# Shaping a minibinder for a Calocera NYN domain-containing protein

The target is an NYN domain-containing protein from Calocera, and the sequence used here may be one domain of it.

Target sequence: MPVDGSNLVHGLYLALCWREEGFHWIIYTFGPGHARWAFHAINVSNGWMYHMQNWNPVASHLALAAVQIGQFVDPATLNLLLGAIPLQTHPDDQPHNFTCRMWVRRAVRVLQEAGHIQCTNLNALEAEAAHYAQMHREGVAFLGELGQVYRSQFCS

The site brings together strands, loops and a helical stretch of the target, and it faces a 65-residue minibinder.

Starting binder sequence: MERKRREIERLLRQVLRKFWRRAKSPEERRKAERFAAKLERMAANGSDEEKEAVIEFLKALLRRL

Predicted starting complex, target first:
Amino acid sequence: MPVDGSNLVHGLYLALCWREEGFHWIIYTFGPGHARWAFHAINVSNGWMYHMQNWNPVASHLALAAVQIGQFVDPATLNLLLGAIPLQTHPDDQPHNFTCRMWVRRAVRVLQEAGHIQCTNLNALEAEAAHYAQMHREGVAFLGELGQVYRSQFCS
Amino acid sequence: MERKRREIERLLRQVLRKFWRRAKSPEERRKAERFAAKLERMAANGSDEEKEAVIEFLKALLRRL
Repeated sequence: MPVDGSNLVHGLYLALCWREEGFHWIIYTFGPGHARWAFHAINVSNGWMYHMQNWNPVASHLALAAVQIGQFVDPATLNLLLGAIPLQTHPDDQPHNFTCRMWVRRAVRVLQEAGHIQCTNLNALEAEAAHYAQMHREGVAFLGELGQVYRSQFCS
Repeated sequence: MERKRREIERLLRQVLRKFWRRAKSPEERRKAERFAAKLERMAANGSDEEKEAVIEFLKALLRRL
């Protein structure tokens, strides 16, 4: 079942979706004019690519959690900033192989440098988001329960 | 692609068949049909990565049913 939209306010989010081993990690912006956009690295045809798509965690069966990390950012602004991220693991995150999670870690750094968010601890933010998604993994995937909306304790 | 779309259709038919066998009312049957339609739409509009995620999910669901 999808995320419960009753607490989903306009804002900038990390969204985490079910995968058999772990999660898929997404930057999501929700705002005026029905702006609902996902930004992520996806692995297609044996290669990673950056992808921007219209998307809604309230309509996505695999969405487990949406974690607010800041205020709404215009999708065109996000596309310019996030589309420029190299599809490789940040030097500070080596030796981890590149994944959507490693891309999101890089995205958070970029968003902070641009002044869109204030992240006090990137590792804590990641652990927080994974924890929230993990709480809903079984219930959302297999038991007909809704994923939930959270506000990050480490990023605003 | 066309292969992933066909696999999703095959898996959805199996899931829907199992839900129909368990349905105790017309309302439960309609819920199962809406569930299948939602997954079909999500997969049809999704990237190859999203289609693969739906395949993984449907296989995991079938193991539990």

All structures and outcomes described here are computed predictions, not laboratory measurements. Each variant makes one substitution in the incumbent, the best design so far, and is compared with it.

## The contact face of helix 3

F57R replaces binder Phe57, which rests against the target's Trp18, Leu62, Ala141 and Phe142. The variant is a far poorer predicted binder, and it cannot be placed on the target with confidence. Burying a charge among these nonpolar side chains is probably too costly.

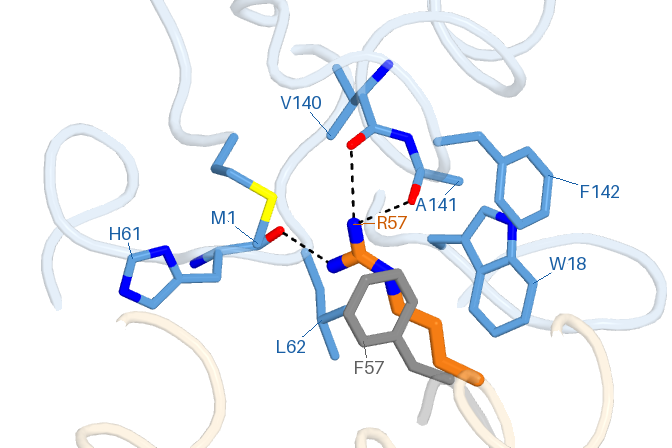
F57R, with the old side chain in gray, the new one in orange, and target residues including Trp18, Leu62 and Phe142 in blue. Throughout, dashed lines are the polar contacts of just the one model drawn; only those that persist from model to model count as bonds in the text.

Binder Arg64 forms a salt bridge with target Glu138 and leans on target Phe142. Substituting it in R64N gives a much poorer predicted binder, with no reliable binding arrangement. Asparagine is short and neutral, so it likely supplies neither the charge pairing nor the reach.

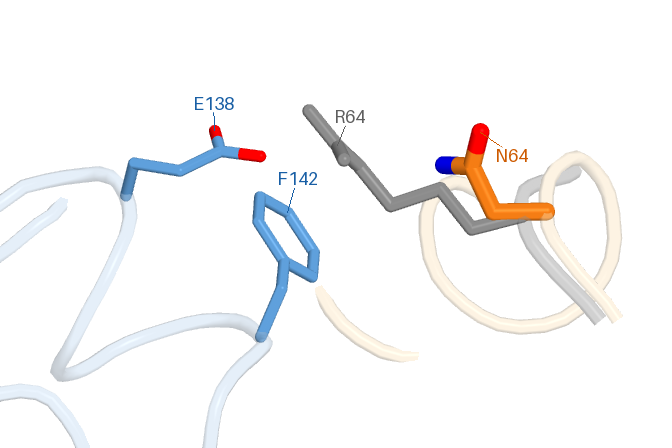
R64N overlaid on the incumbent's pose, beside target Glu138 and Phe142.

E49A trims binder Glu49, which makes a salt bridge with target Arg19 and touches target Ile42. Predicted binding is far poorer. Alanine still contacts Ile42, which points to the missing salt bridge as the main loss.

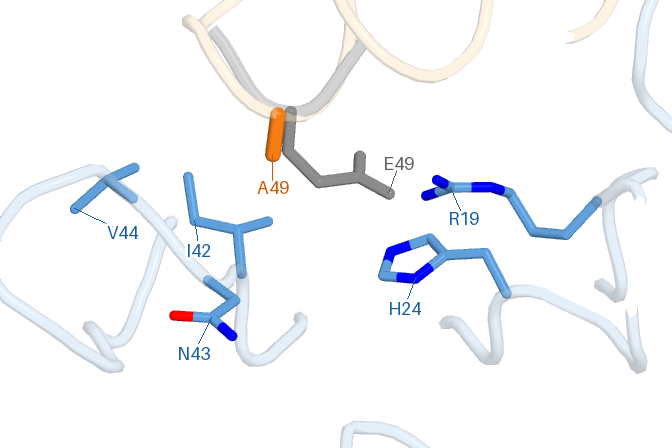
E49A near target Arg19, His24 and Ile42.

Next door, binder Glu50 hydrogen-bonds to target Gln53, and E50W exchanges it for tryptophan. The result is a much poorer predicted binder whose position on the target is uncertain. A bulky ring system may be hard to accommodate at this polar spot.

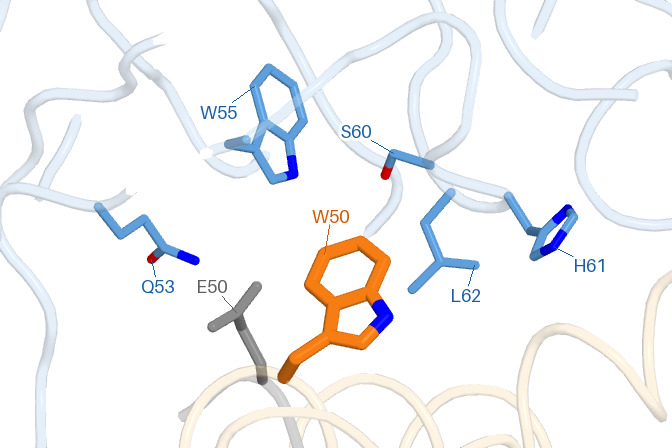
E50W among target Gln53, Trp55, Ser60, His61 and Leu62.

E50V puts a small, branched side chain in place of the same partner of target Gln53. This too is a far poorer predicted binder, and no dependable complex emerges. Bulk alone therefore seems an incomplete explanation: valine has no hydrogen-bonding group on its side chain and also suits helices less well.

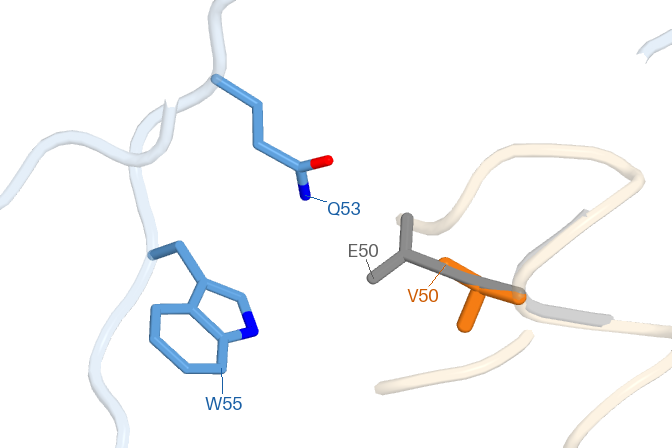
E50V overlaid on the incumbent's pose, beside target Gln53 and Trp55.

F57L swaps the binder's ring for leucine amid target Trp18, Leu62, Ala141 and Phe142. It yields a much poorer predicted binder. Leucine misses Leu62 while keeping the other partners. Elsewhere, binder helix 2 gains contacts, but binder Glu49 slips off target Ile42 and binder Glu56 loses its hold on target Glu20. The patch seems to need a ring's size and shape as well as hydrophobicity.

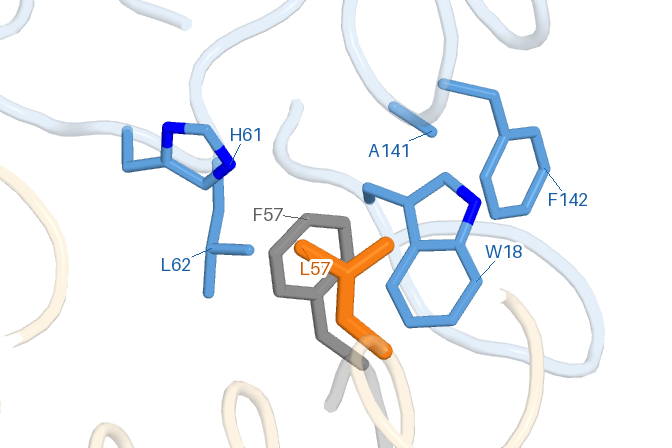
F57L facing target Trp18, Leu62, Ala141 and Phe142.

Binder Leu61 lies against target Phe142, and L61M makes it methionine. Binding is predicted to be far poorer. Methionine still meets Phe142, while binder helix 2 picks up contacts and binder Glu56 loses its hydrogen bond to the backbone of target Glu20. These mixed changes do not readily explain so large a drop.

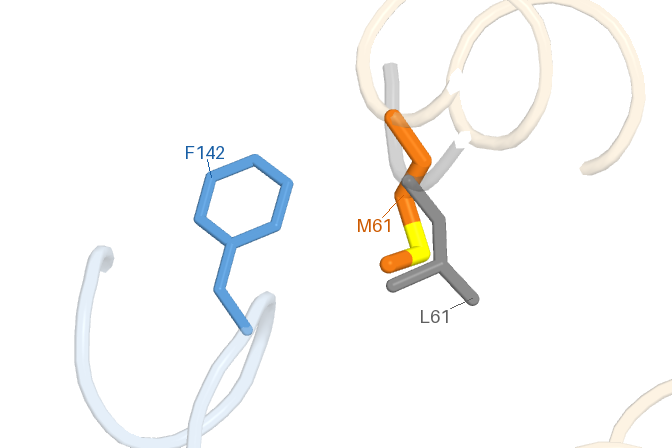
L61M next to target Phe142.

E50Q keeps the shape of binder Glu50, the hydrogen-bond partner of target Gln53, but removes its charge. The variant is a poorer predicted binder, so the starting design remains the incumbent. Glutamine only grazes target Gln53 and Trp55, suggesting that the carboxylate contributes something an amide cannot.

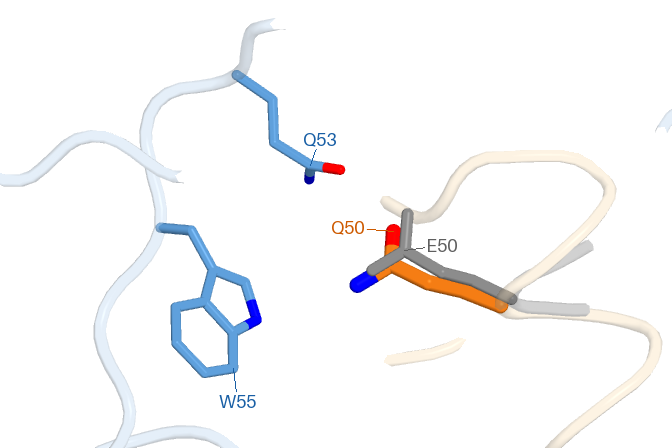
E50Q beside target Gln53 and Trp55.

## Helix 2 and the aromatic patch

E40R reverses the charge of binder Glu40, a helix 2 residue with no lasting target contact. This makes a better predicted binder, which becomes the incumbent, so E40R is carried forward. Arg40 has no consistent partner on the target either, although binder Met42 now reaches target His61. The benefit may be indirect, through overall charge or helix placement, but the contacts do not settle it.

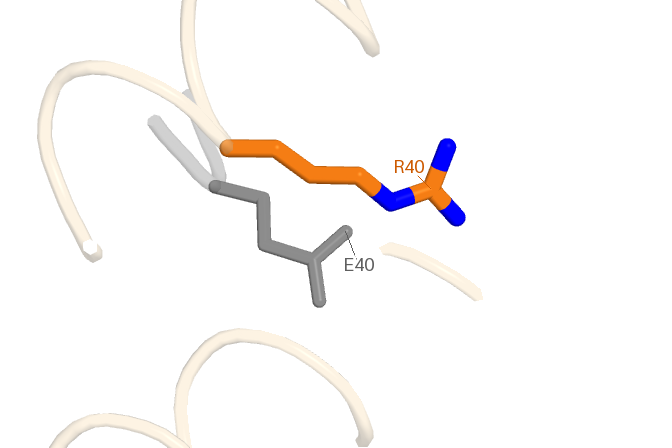
E40R on the binder, with no target residue near enough to draw.

F57Y adds a hydroxyl to binder Phe57, which in this incumbent touches target Trp18, His61, Leu62, Ala141 and Phe142. Predicted binding is essentially unchanged, and the incumbent keeps phenylalanine. Tyrosine hydrogen-bonds to His61 and the Ala141 backbone but gives up Phe142. The ring apparently preserves the main packing, with the new bonds perhaps offsetting the lost contact.

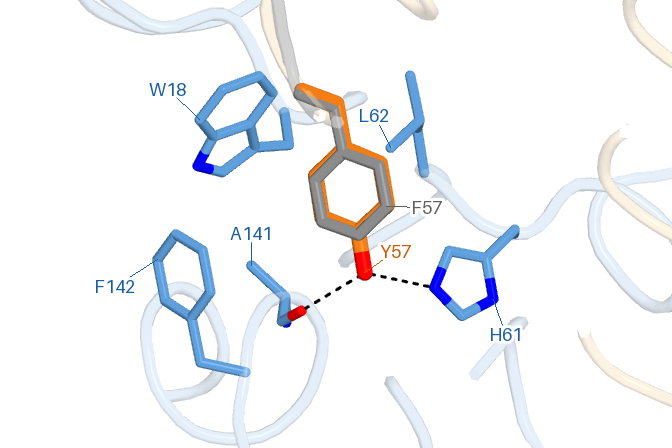
F57Y among target Trp18, His61, Leu62, Ala141 and Phe142.

## Around target Arg19 and Glu20

E49H places histidine where binder Glu49 pairs with target Arg19 and touches target Ile42. A poorer predicted binder results. Histidine retains Ile42 and hydrogen-bonds to target His24, while binder Glu56 takes over Arg19 and binder Met42 loses target Leu62. The new hydrogen bond may partly compensate for the original salt bridge.

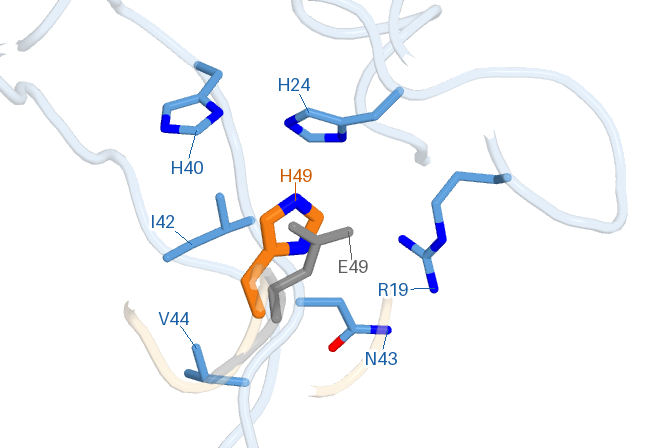
E49H near target Arg19, His24, His40 and Ile42.

Binder Glu56 hydrogen-bonds to the backbone of target Glu20, close to that residue's like charge. With E56P, the design is a far poorer predicted binder and has no trustworthy placement. Proline removes the repulsion, but it also forfeits the hydrogen bond and probably distorts helix 3.

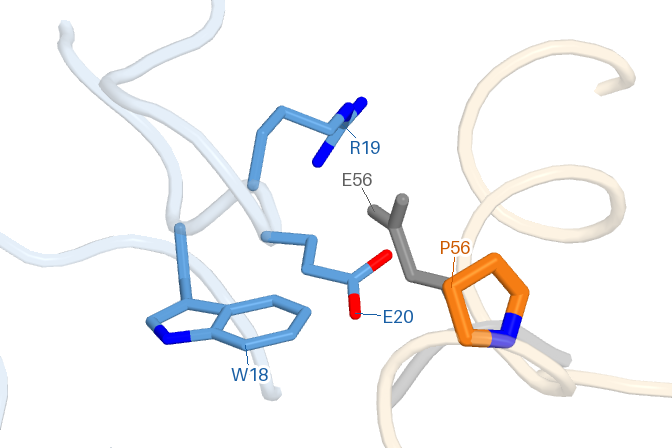
E56P beside target Trp18, Arg19 and Glu20.

E49F brings a nonpolar ring to the binder position that engages target Arg19 and Ile42. It is a much poorer predicted binder. Phenylalanine nestles against target His24, His40 and Ile42; meanwhile binder Glu56 pairs with Arg19, and binder Glu50 bonds to target Gln53. Extra packing seems unable to replace an acid at position 49.

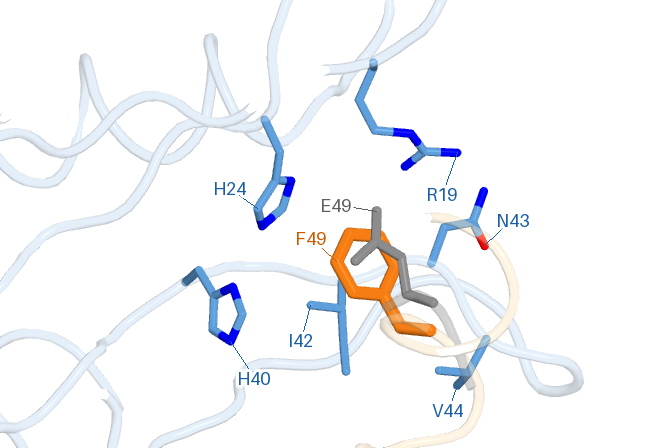
E49F among target Arg19, His24, His40 and Ile42.

A53L enlarges binder Ala53, which sits against target Arg19. Predicted binding becomes far poorer. Leucine contacts target Trp18 and Leu62 instead, and although binder Glu56 pairs with Arg19, binder Met42 and Ala60 lose target Leu62 and Phe142, respectively. The larger side chain may act as a wedge that disturbs nearby packing.

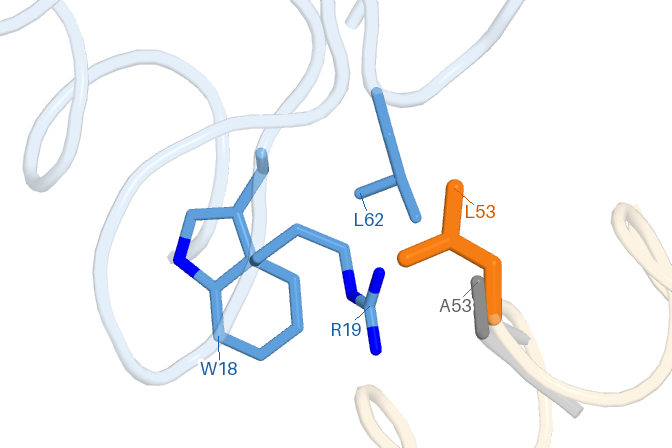
A53L facing target Trp18, Arg19 and Leu62.

## The margins of the interface

E50D shortens binder Glu50, which in this incumbent only brushes target Gln53, Trp55 and Ser60. The variant proves a poorer predicted binder. Aspartate keeps just a faint contact with Gln53, and binder Met42 loses target His61. Together with E50Q, this suggests that both length and charge matter, though such light contacts leave the reason uncertain.

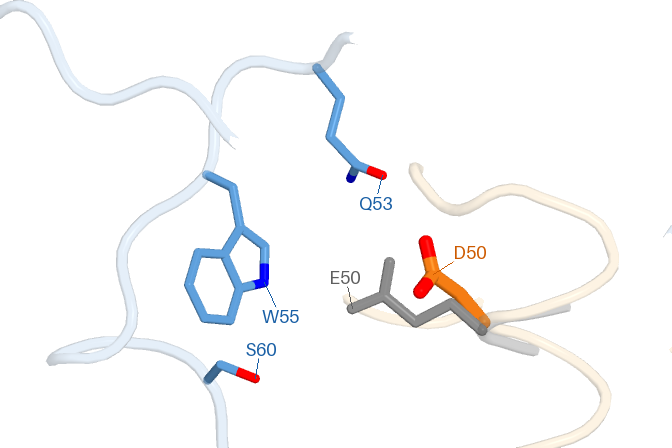
E50D near target Gln53, Trp55 and Ser60.

R64F sets an aromatic ring where binder Arg64 pairs with target Glu138 and lies along target Phe142. The outcome is a far poorer predicted binder, with no well-defined complex. Since neither asparagine nor phenylalanine serves here, the salt bridge is probably important.

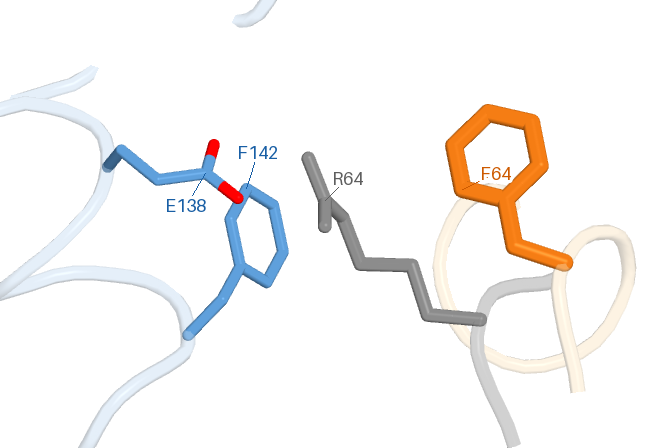
R64F overlaid on the incumbent's pose, beside target Glu138 and Phe142.

On helix 2, binder Lys38 rests against target His61, and K38R exchanges one positive side chain for another. The variant is a better predicted binder and takes over as incumbent, carrying both E40R and K38R. Arginine hydrogen-bonds to His61 and contacts target Met1 and Pro2. Its broad guanidinium group likely spans these loop residues better than lysine's amine can.

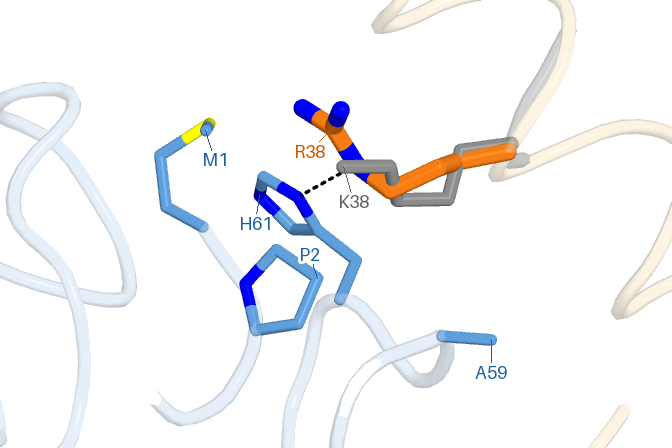
K38R among target Met1, Pro2, Ala59 and His61.

E49R reverses the charge of binder Glu49, still paired with target Arg19 and touching target Ile42. This produces a much poorer predicted binder with no convincing fit to the target, and the incumbent stands. An attraction to Arg19 has presumably become a repulsion.

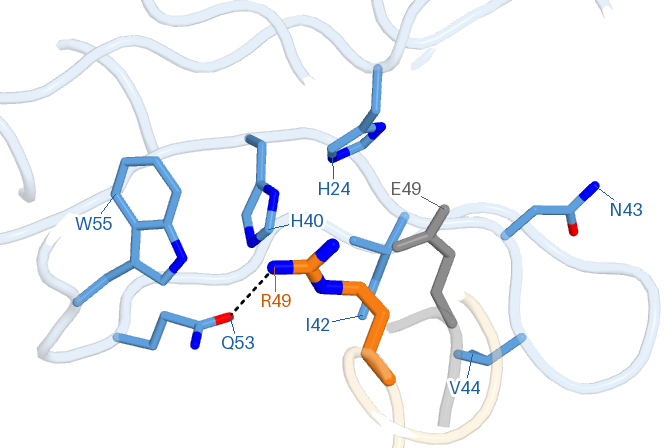
E49R near target His24, His40, Ile42 and Gln53.

## The interface as a whole

The best design combines E40R and K38R. It is a far better predicted binder than the starting design, and its interface is modelled with confidence.

Final binder sequence: MERKRREIERLLRQVLRKFWRRAKSPEERRKAERFAARLRRMAANGSDEEKEAVIEFLKALLRRL

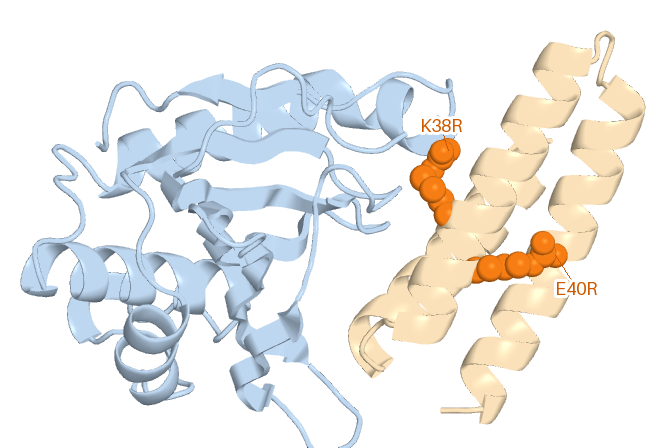
The whole final complex, with the target in pale blue, the binder in pale orange, and the K38R and E40R side chains as orange spheres.

The predictions favor a nonpolar center on binder helix 3. Position 57 calls for an aromatic ring, phenylalanine or tyrosine, against target Trp18, His61, Leu62 and Ala141. Binder Ala60 and Leu61 cover target Phe142, with leucine preferred to methionine at 61, and a small alanine suits binder position 53.

Around this center, the models favor complementary charges: binder Glu49 for target Arg19 and binder Arg64 for target Glu138. Binder Arg63 also pairs with target Glu20, although no variant tests it. Glutamate is preferred at binder position 50 despite its light contacts. On helix 2, binder Phe35, Arg38, Leu39 and Met42 gather around target His61, and arginine is favored both at 38 and, for less clear reasons, at 40.

The predictions argue against removing the salt bridges at binder positions 49 and 64, losing the ring at 57, adding bulk at 53 or placing proline at 56. Even conservative substitutions on helix 3 can weaken predicted binding, and new contacts alone do not signal a better design.